Target, a tetratricopeptide repeat-containing protein from Imperialibacter: MRNSVKRTLVAGVMSLSLIGMTNLVWAAGPKEKNESRAVQKAREMVEESAYHDWKTLAKAAERCIVIDKNLKEAYDWLSMSIDLNEAVYNLTVLGDYYLKNDLPVKAMNTYLKALGKGRSEIEDFDGRELESKVWVVRNIIYP

Starting nanobody (VHH): QWQLVESGGGLVQAGGSLRLSCTASGFTSSNYNMGWYRQTAGNEREWVAFITIGGYTRYADSVKGRFTISRDNAKNTVYLQMNSLKPEDTAVYYCATQTGNTYDGNNYWGQGTPVTVSS

The two are predicted to dock like this:
């Protein structure tokens, strides 16, 4: 006797077939209801965004990264954001993601990429936040 | 010279399936975000599906669960698998590539392939 029918139609939450697998299957449905309001809001932002709205994708990812929750889905949103338009903002958020995941070398390289992009592409670029982030991570790597 | 050529359109009964192909020449399509769009007479083109260079996909609500975008980089080709077709899916289907890193960028378009879904 197979349980494939039970597995297949947990989908009542939403038809969520292709991006990130927020999972329409009921096997995981009740646990998603205990997510923080910040994670729920971030997901709503993504679902309501235009398909090419890279900034909203990065903002949604950042909300999750800051509170250290939902990092797998946040990474997918962030990766899509960067694929759509590689920018100082979404690269900075990617650096923050790497730091949350204990990857300080990747974080530093990503922050340096964001800093270089800002300095080369933005007139009067204020790099102070990124310079501070690079300094913090460098001290983690080379104490 | 960059070229995108769509194929696979045709006449199909409601409930049927079609697979559209978009073959690129003159450039490597895997270096670009690619999308499918459709247009009916008298209307603006409507976005249908999108796949990024990293392989992330998005779909218009009207086609979610029925359509799947994919790519085969070895063939320099992007596909749209269309299942459970409805008369409302009748349109000319276009593939396009986003040039550069701008989300509003200059899309480079194919010439389109017509799809007719009969009742």
């Amino acid at each position: 006797m197979r349980n494939s029918v039970k597995r297949t139609l947990v989908a009542g939450v939403m038809s969520l077939s292709l991006i990130g697998m927020t999972n329409l299957v009921w096997a995981a449905g009740p646990k998603e209801k205990n997510e923080s309001r910040a994670v729920q809001k971030a997901r709503e932002m993504v679902e309501e965004s235009a398909y090419h709205d890279w900034k909203t994708l990065a903002k949604a990812a950042e909300r999750c990264i800051v509170i250290d929750k939902n990092l797998k889905e946040a990474y997918d949103w962030l990766s899509m954001s960067i694929d759509l338009n590689e920018a100082v903002y979404n690269l900075t958020v990617l650096g923050d993601y790497y730091l949350k995941n204990d990857l300080p070398v990747k974080a530093m390289n990503t922050y340096l990429k964001a800093l270089g992009k800002g300095r080369s592409e933005i007139e009067d670029f204020d790099g102070r936040e990124l310079e501070s982030k690079v300094w913090v991570v460098r001290n983690i790597i080379y104490p | 010279q960059w070229q995108l050529v769509e194929s696979g359109g045709g006449l199909v009964q409601a409930g049927g399936s079609l697979r559209l192909s978009c073959t690129a020449s003159g450039f490597t399509s895997s270096n670009y975000n690619m999308g499918w769009y459709r247009q009916t007479a008298g209307n603006e083109r409507e976005w249908v599906a999108f796949i990024t260079i990293g392989g992330y996909t998005r779909y218009a609500d009207s086609v979610k669960g029925r359509f799947t975008i994919s790519r085969d980089n070895a063939k320099n080709t992007v596909y749209l698998q269309m299942n459970s077709l409805k008369p409302e899916d009748t349109a000319v289907y276009y593939c396009a590539t986003q040039t550069g890193n701008t989300y509003d960028g200059n899309n480079y378009w194919g010439q389109g392939t017509p799809v007719t879904v009969s009742s």

The site joined a target loop, S49 to H52, with a helical stretch bearing D76, S79, M80, D83 and L84. The binder's CDR2 spanned both, while its framework residues Y37 and W47 met target Y51. Numbering is sequential along each chain and follows no antibody scheme. All structures and effects on binding were computed, and none was measured.

The first mutant combined N33->K and R58->A. Binder N33, in CDR1, had hydrogen-bonded to the backbone of target D83. R58, in CDR2, had bonded to target S49 and the backbone of V46, A50 and Y51, while resting against Y51 and M80. The mutant ranked far worse than the start, which remained the baseline. The model could not place it reliably, and either residue's lost hydrogen bonds could have been responsible.

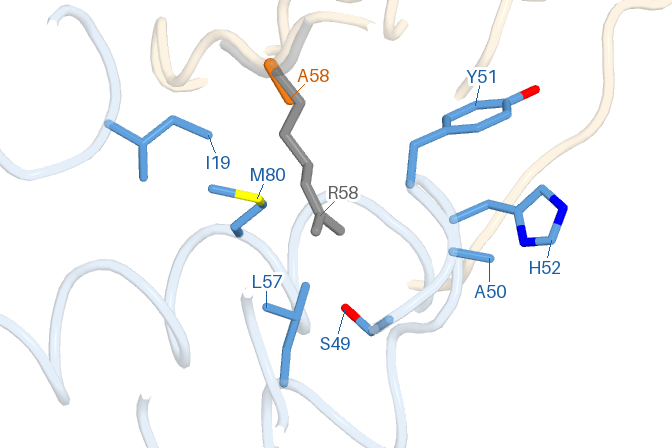
R58->A overlaid on the baseline pose near target S49, Y51 and M80, with the old side chain gray, the new one orange and target residues blue. Here and below, any dashes link polar atoms that lie close in one sampled model; the text follows the consensus of the predictions, so the two can differ.

I53->R and R58->I changed a CDR2 isoleucine lying against target D83 and the arginine that gripped the target loop. Predicted affinity fell sharply, and no dependable pose emerged. Isoleucine lacks arginine's reach and hydrogen-bond donors, a likely cause, although the two mutations were not separated.

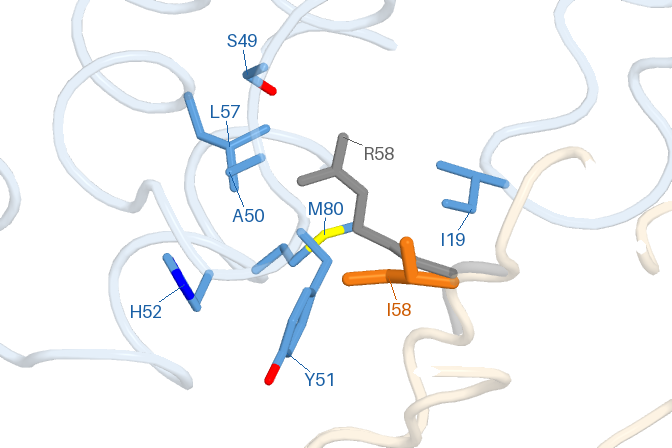
R58->I on the baseline pose, beside target S49, A50, Y51 and M80.

G54->I added a side chain in CDR2, where the glycine backbone had hydrogen-bonded to target D83. This mutant was predicted to bind much more weakly, and its placement was uncertain. A branched side chain may have crowded the target helix or disfavored a backbone shape that glycine adopts easily.

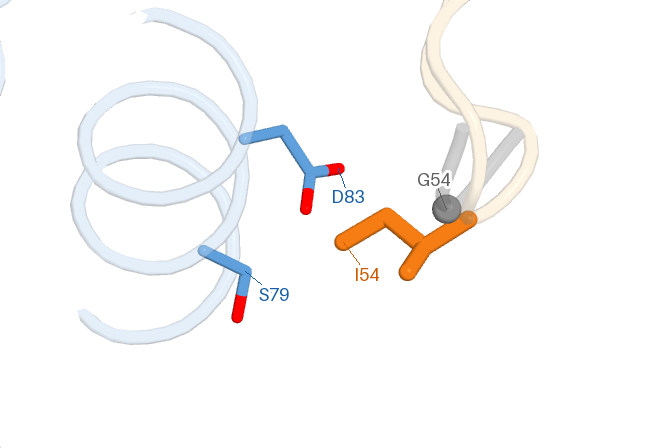
G54->I on the baseline pose, with target S79 and D83.

N33->F put an aromatic ring in place of the amide that bonded to the target's D83 backbone. By the model, binding became far less likely. No reliable complex was obtained, but a phenyl ring cannot replace that hydrogen bond, which probably mattered.

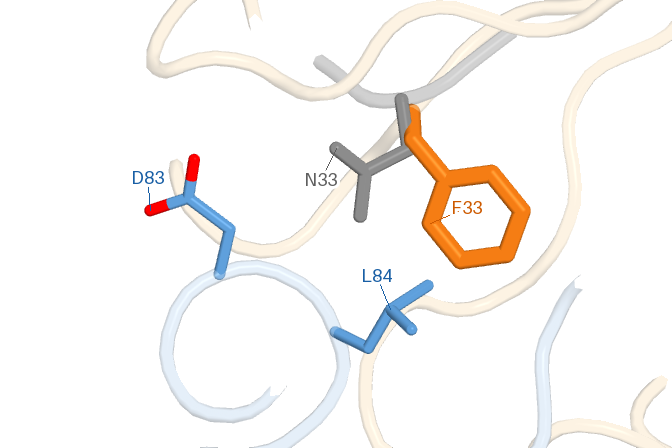
N33->F next to target D83 and L84.

N33->V replaced the same amide with a compact side chain, alongside N101->S at a CDR3 position that grazed target L84 and N85. The pair ranked far below the baseline and had no trustworthy pose. Valine is close to asparagine in size, suggesting that position 33 needed polarity as well as fit, though N101->S may have contributed.

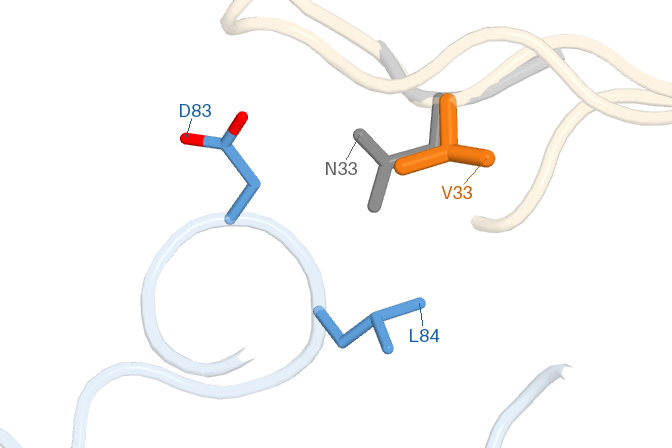
N33->V on the baseline pose, near target D83 and L84.

R58->L altered only the arginine bonded to the target loop. It was predicted to diminish binding greatly, leaving the new contacts unresolved. Leucine offers nonpolar surface but no side-chain hydrogen bonds, so packing alone seemed insufficient here, consistent with the alanine and isoleucine mutants.

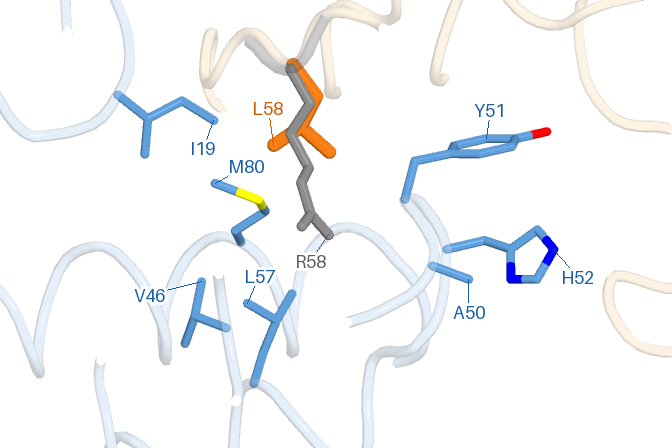
R58->L on the baseline pose, among target V46, A50, Y51 and M80.

G54->A came with T57->K, both in CDR2. The glycine had bonded to target D83, whereas the threonine had only brushed M80. Predicted affinity dropped steeply, with no clear binding geometry. Given the G54->I result, even a methyl group may have been too much, but the lysine's share was unknown.

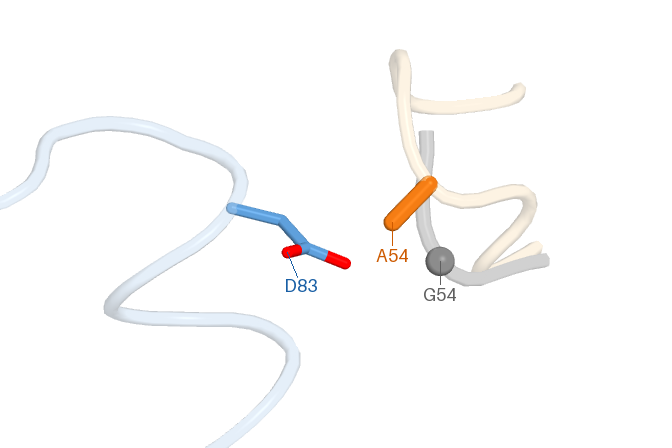
G54->A beside target D83.

I53->K exchanged the isoleucine against target D83 for a flexible, positively charged residue. The mutant ranked better and became the baseline. K53 still lay against D83, in a shifted pose. Lysine plausibly suited this acidic neighbor better, although no salt bridge was evident. The result also hinted that R58->I had been the main liability when paired with I53->R.

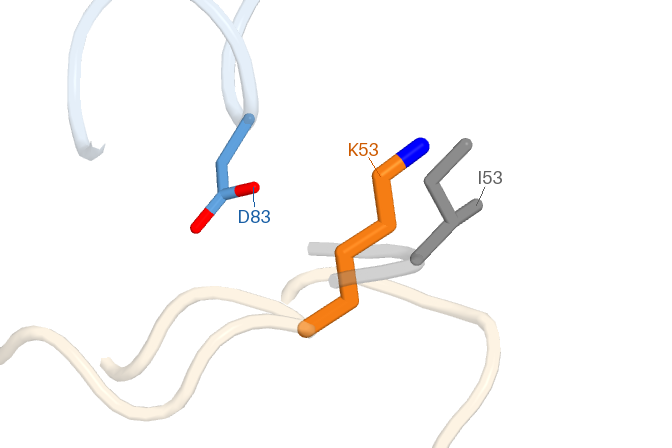
I53->K beside target D83.

G54->R and Y56->V replaced the glycine bonded to target D83 and a CDR2 tyrosine that then covered target L24, D76, S79 and M80. The model judged this mutant far less likely to bind and could not settle its position. Losing glycine may have sufficed, and valine would also cover less of the helix than tyrosine.

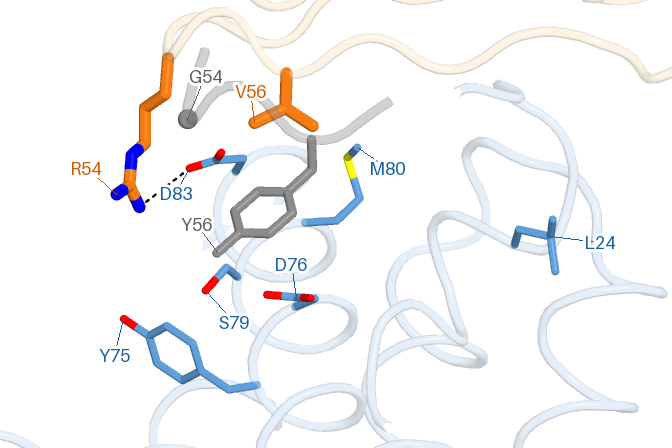
Y56->V and G54->R with target L24, D76, S79, M80 and D83.

N33->W and K53->N changed residues that met target D83 through a hydrogen bond and through packing, respectively. Much weaker binding was predicted, without a credible pose. Tryptophan probably could not reproduce the small amide's bonding geometry, and removing the lysine's charge may have added to the cost.

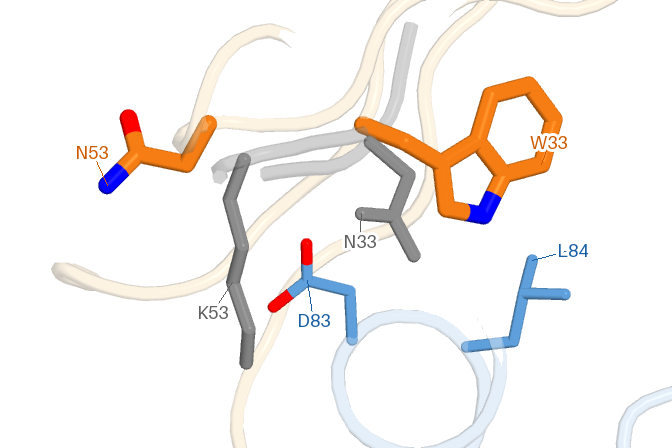
N33->W and K53->N on the baseline pose, near target D83 and L84.

In CDR3, Y103->L was paired with D104->S. The tyrosine had leaned on target H52, and the aspartate had no lasting target contact. Predicted affinity was essentially unchanged, so the baseline was kept. The pose moved, but L103 still met H52, suggesting that this contact did not require an aromatic ring.

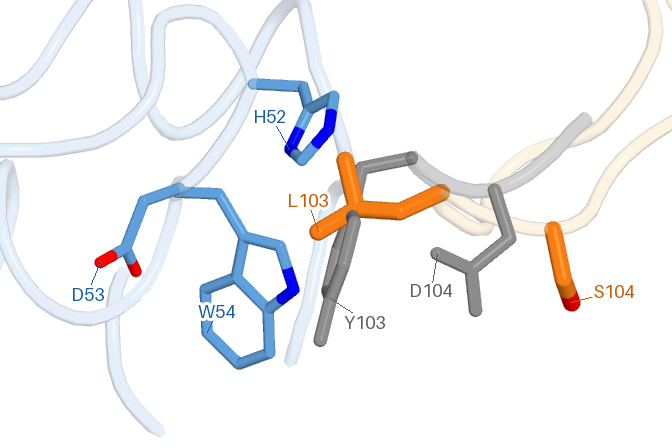
Y103->L and D104->S with target H52, D53 and W54.

Q98->L and T102->G also lay in CDR3. The glutamine had hydrogen-bonded to the backbone of target L84, while the threonine had no regular partner on the target. Together they were predicted to boost binding, and both were carried forward. L98 lightly touched target Y51, G102 stayed out of steady contact, and in the shifted pose binder F50 gained packing against target M80. Better seating may have outweighed the lost bond, though neither mutation could be credited alone.

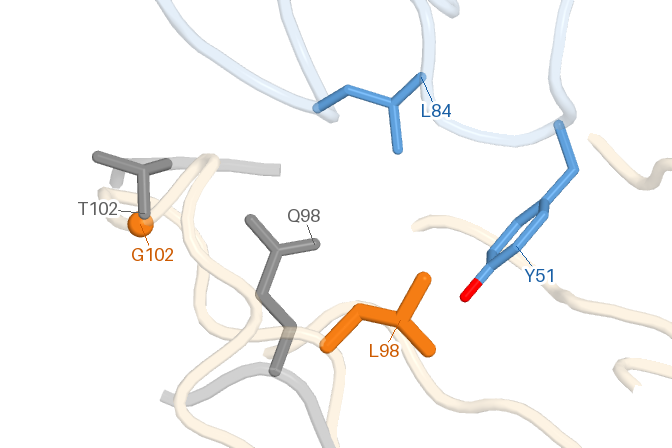
Q98->L and T102->G with target Y51 and L84.

Y56->H changed the ring lying across target D76, S79 and M80, and T99->L changed a CDR3 residue that skimmed target L84. This mutant ranked worse and was set aside. H56 kept the same partners, while L99 made no consistent contact. Binder Y103 gained a hydrogen bond and packing with target D53, but binder F50 lost target M80. That loss, or the smaller ring at position 56, may have cost more than the new bond returned.

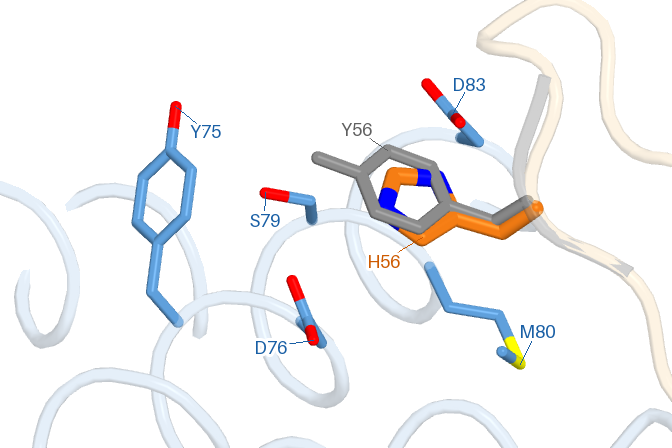
Y56->H against target D76, S79 and M80.

T57->G and G100->F altered light contacts, the threonine's with target M80 and the CDR3 glycine's with target D83, L84 and N85. Predicted affinity fell, and the baseline stood. G57 still brushed M80, while F100 grazed only L84. These small contact changes did not clearly explain the decline.

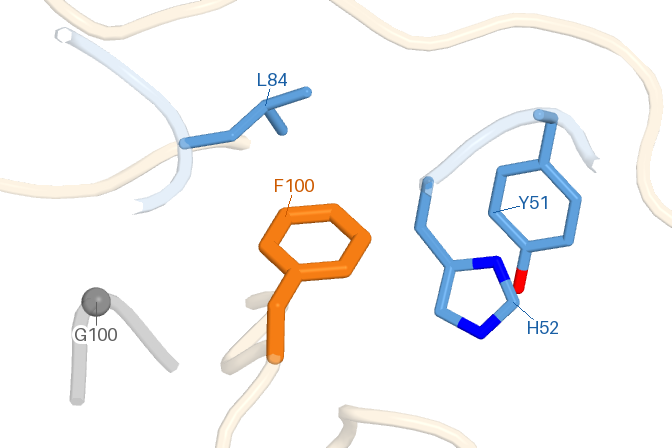
G100->F near target Y51, H52 and L84, with the baseline overlaid on the mutant's pose.

N33->W was next combined with G100->T, replacing the amide bonded to target D83 and the glycine bordering D83 to N85. The mutant ranked far worse, and its contacts could not be assigned reliably. It matched every other mutant lacking N33, making that loss the likelier cause, though G100->T was not tested alone.

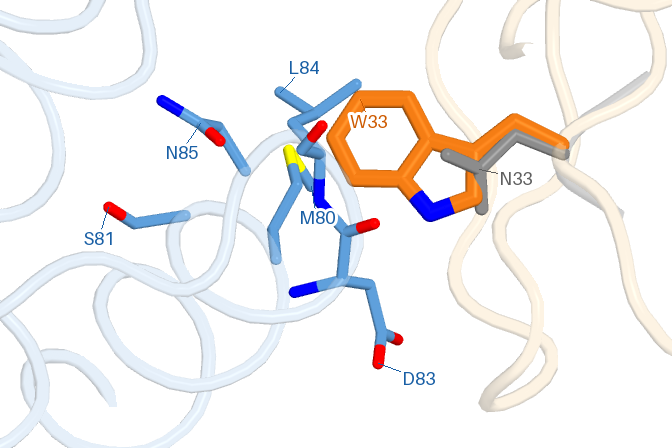
N33->W on the baseline pose, near target M80, D83, L84 and N85.

L98->I and N107->L changed a CDR3 leucine at the edge of target Y51 and a CDR3 asparagine with no persistent target contact. The pair was predicted to bind more tightly and joined the baseline. I98 now packed against Y51, while L107 remained without a steady partner. Isoleucine's branching may have fitted the ring better, although an indirect effect of L107 was also possible.

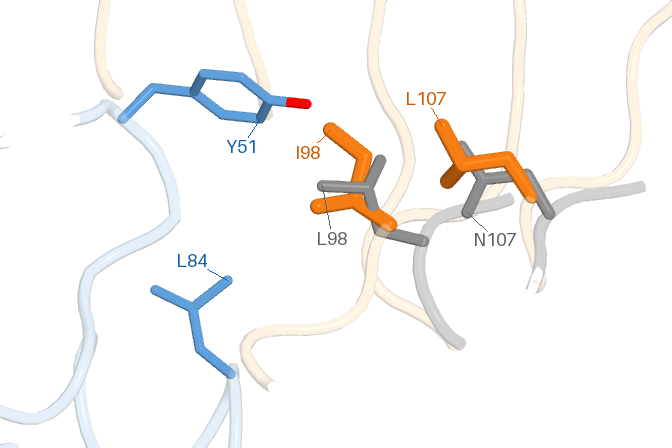
L98->I and N107->L with target Y51 and L84.

The best design carried I53->K, Q98->I, T102->G and N107->L. It ranked far better than the start, and its interface was predicted with confidence.

Final nanobody: QWQLVESGGGLVQAGGSLRLSCTASGFTSSNYNMGWYRQTAGNEREWVAFITKGGYTRYADSVKGRFTISRDNAKNTVYLQMNSLKPEDTAVYYCATITGNGYDGNLYWGQGTPVTVSS

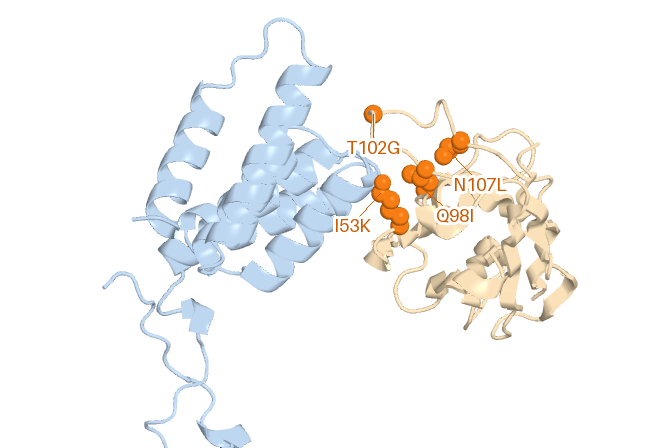
The final complex, with the target pale blue, the binder pale orange and side chains that differ from the start as orange spheres.

Overall, the predictions favored a binder that held both the target loop and target D83 through hydrogen bonds. At the loop, this meant the long, hydrogen-donating side chain of binder R58. Around D83, it meant the small amide of binder N33 and a glycine at 54, with lysine preferred over isoleucine at 53. Binder T52 also bonded to D83 but was never varied.

Around those anchors, the favored design offered aromatic and nonpolar surface. Binder Y37, W47 and F50, all left unchanged, joined I98 around target Y51, while binder F50 and Y56 covered target M80. Binder G100 ended with backbone hydrogen bonds to target W54 and L84. Tyrosine at 56 and glycine at 100 looked worth keeping, and position 103 seemed to tolerate leucine, though that evidence came from paired mutations. The clearest thing to avoid was replacing binder N33, G54 or R58, since every mutant that did so was predicted to bind far more weakly.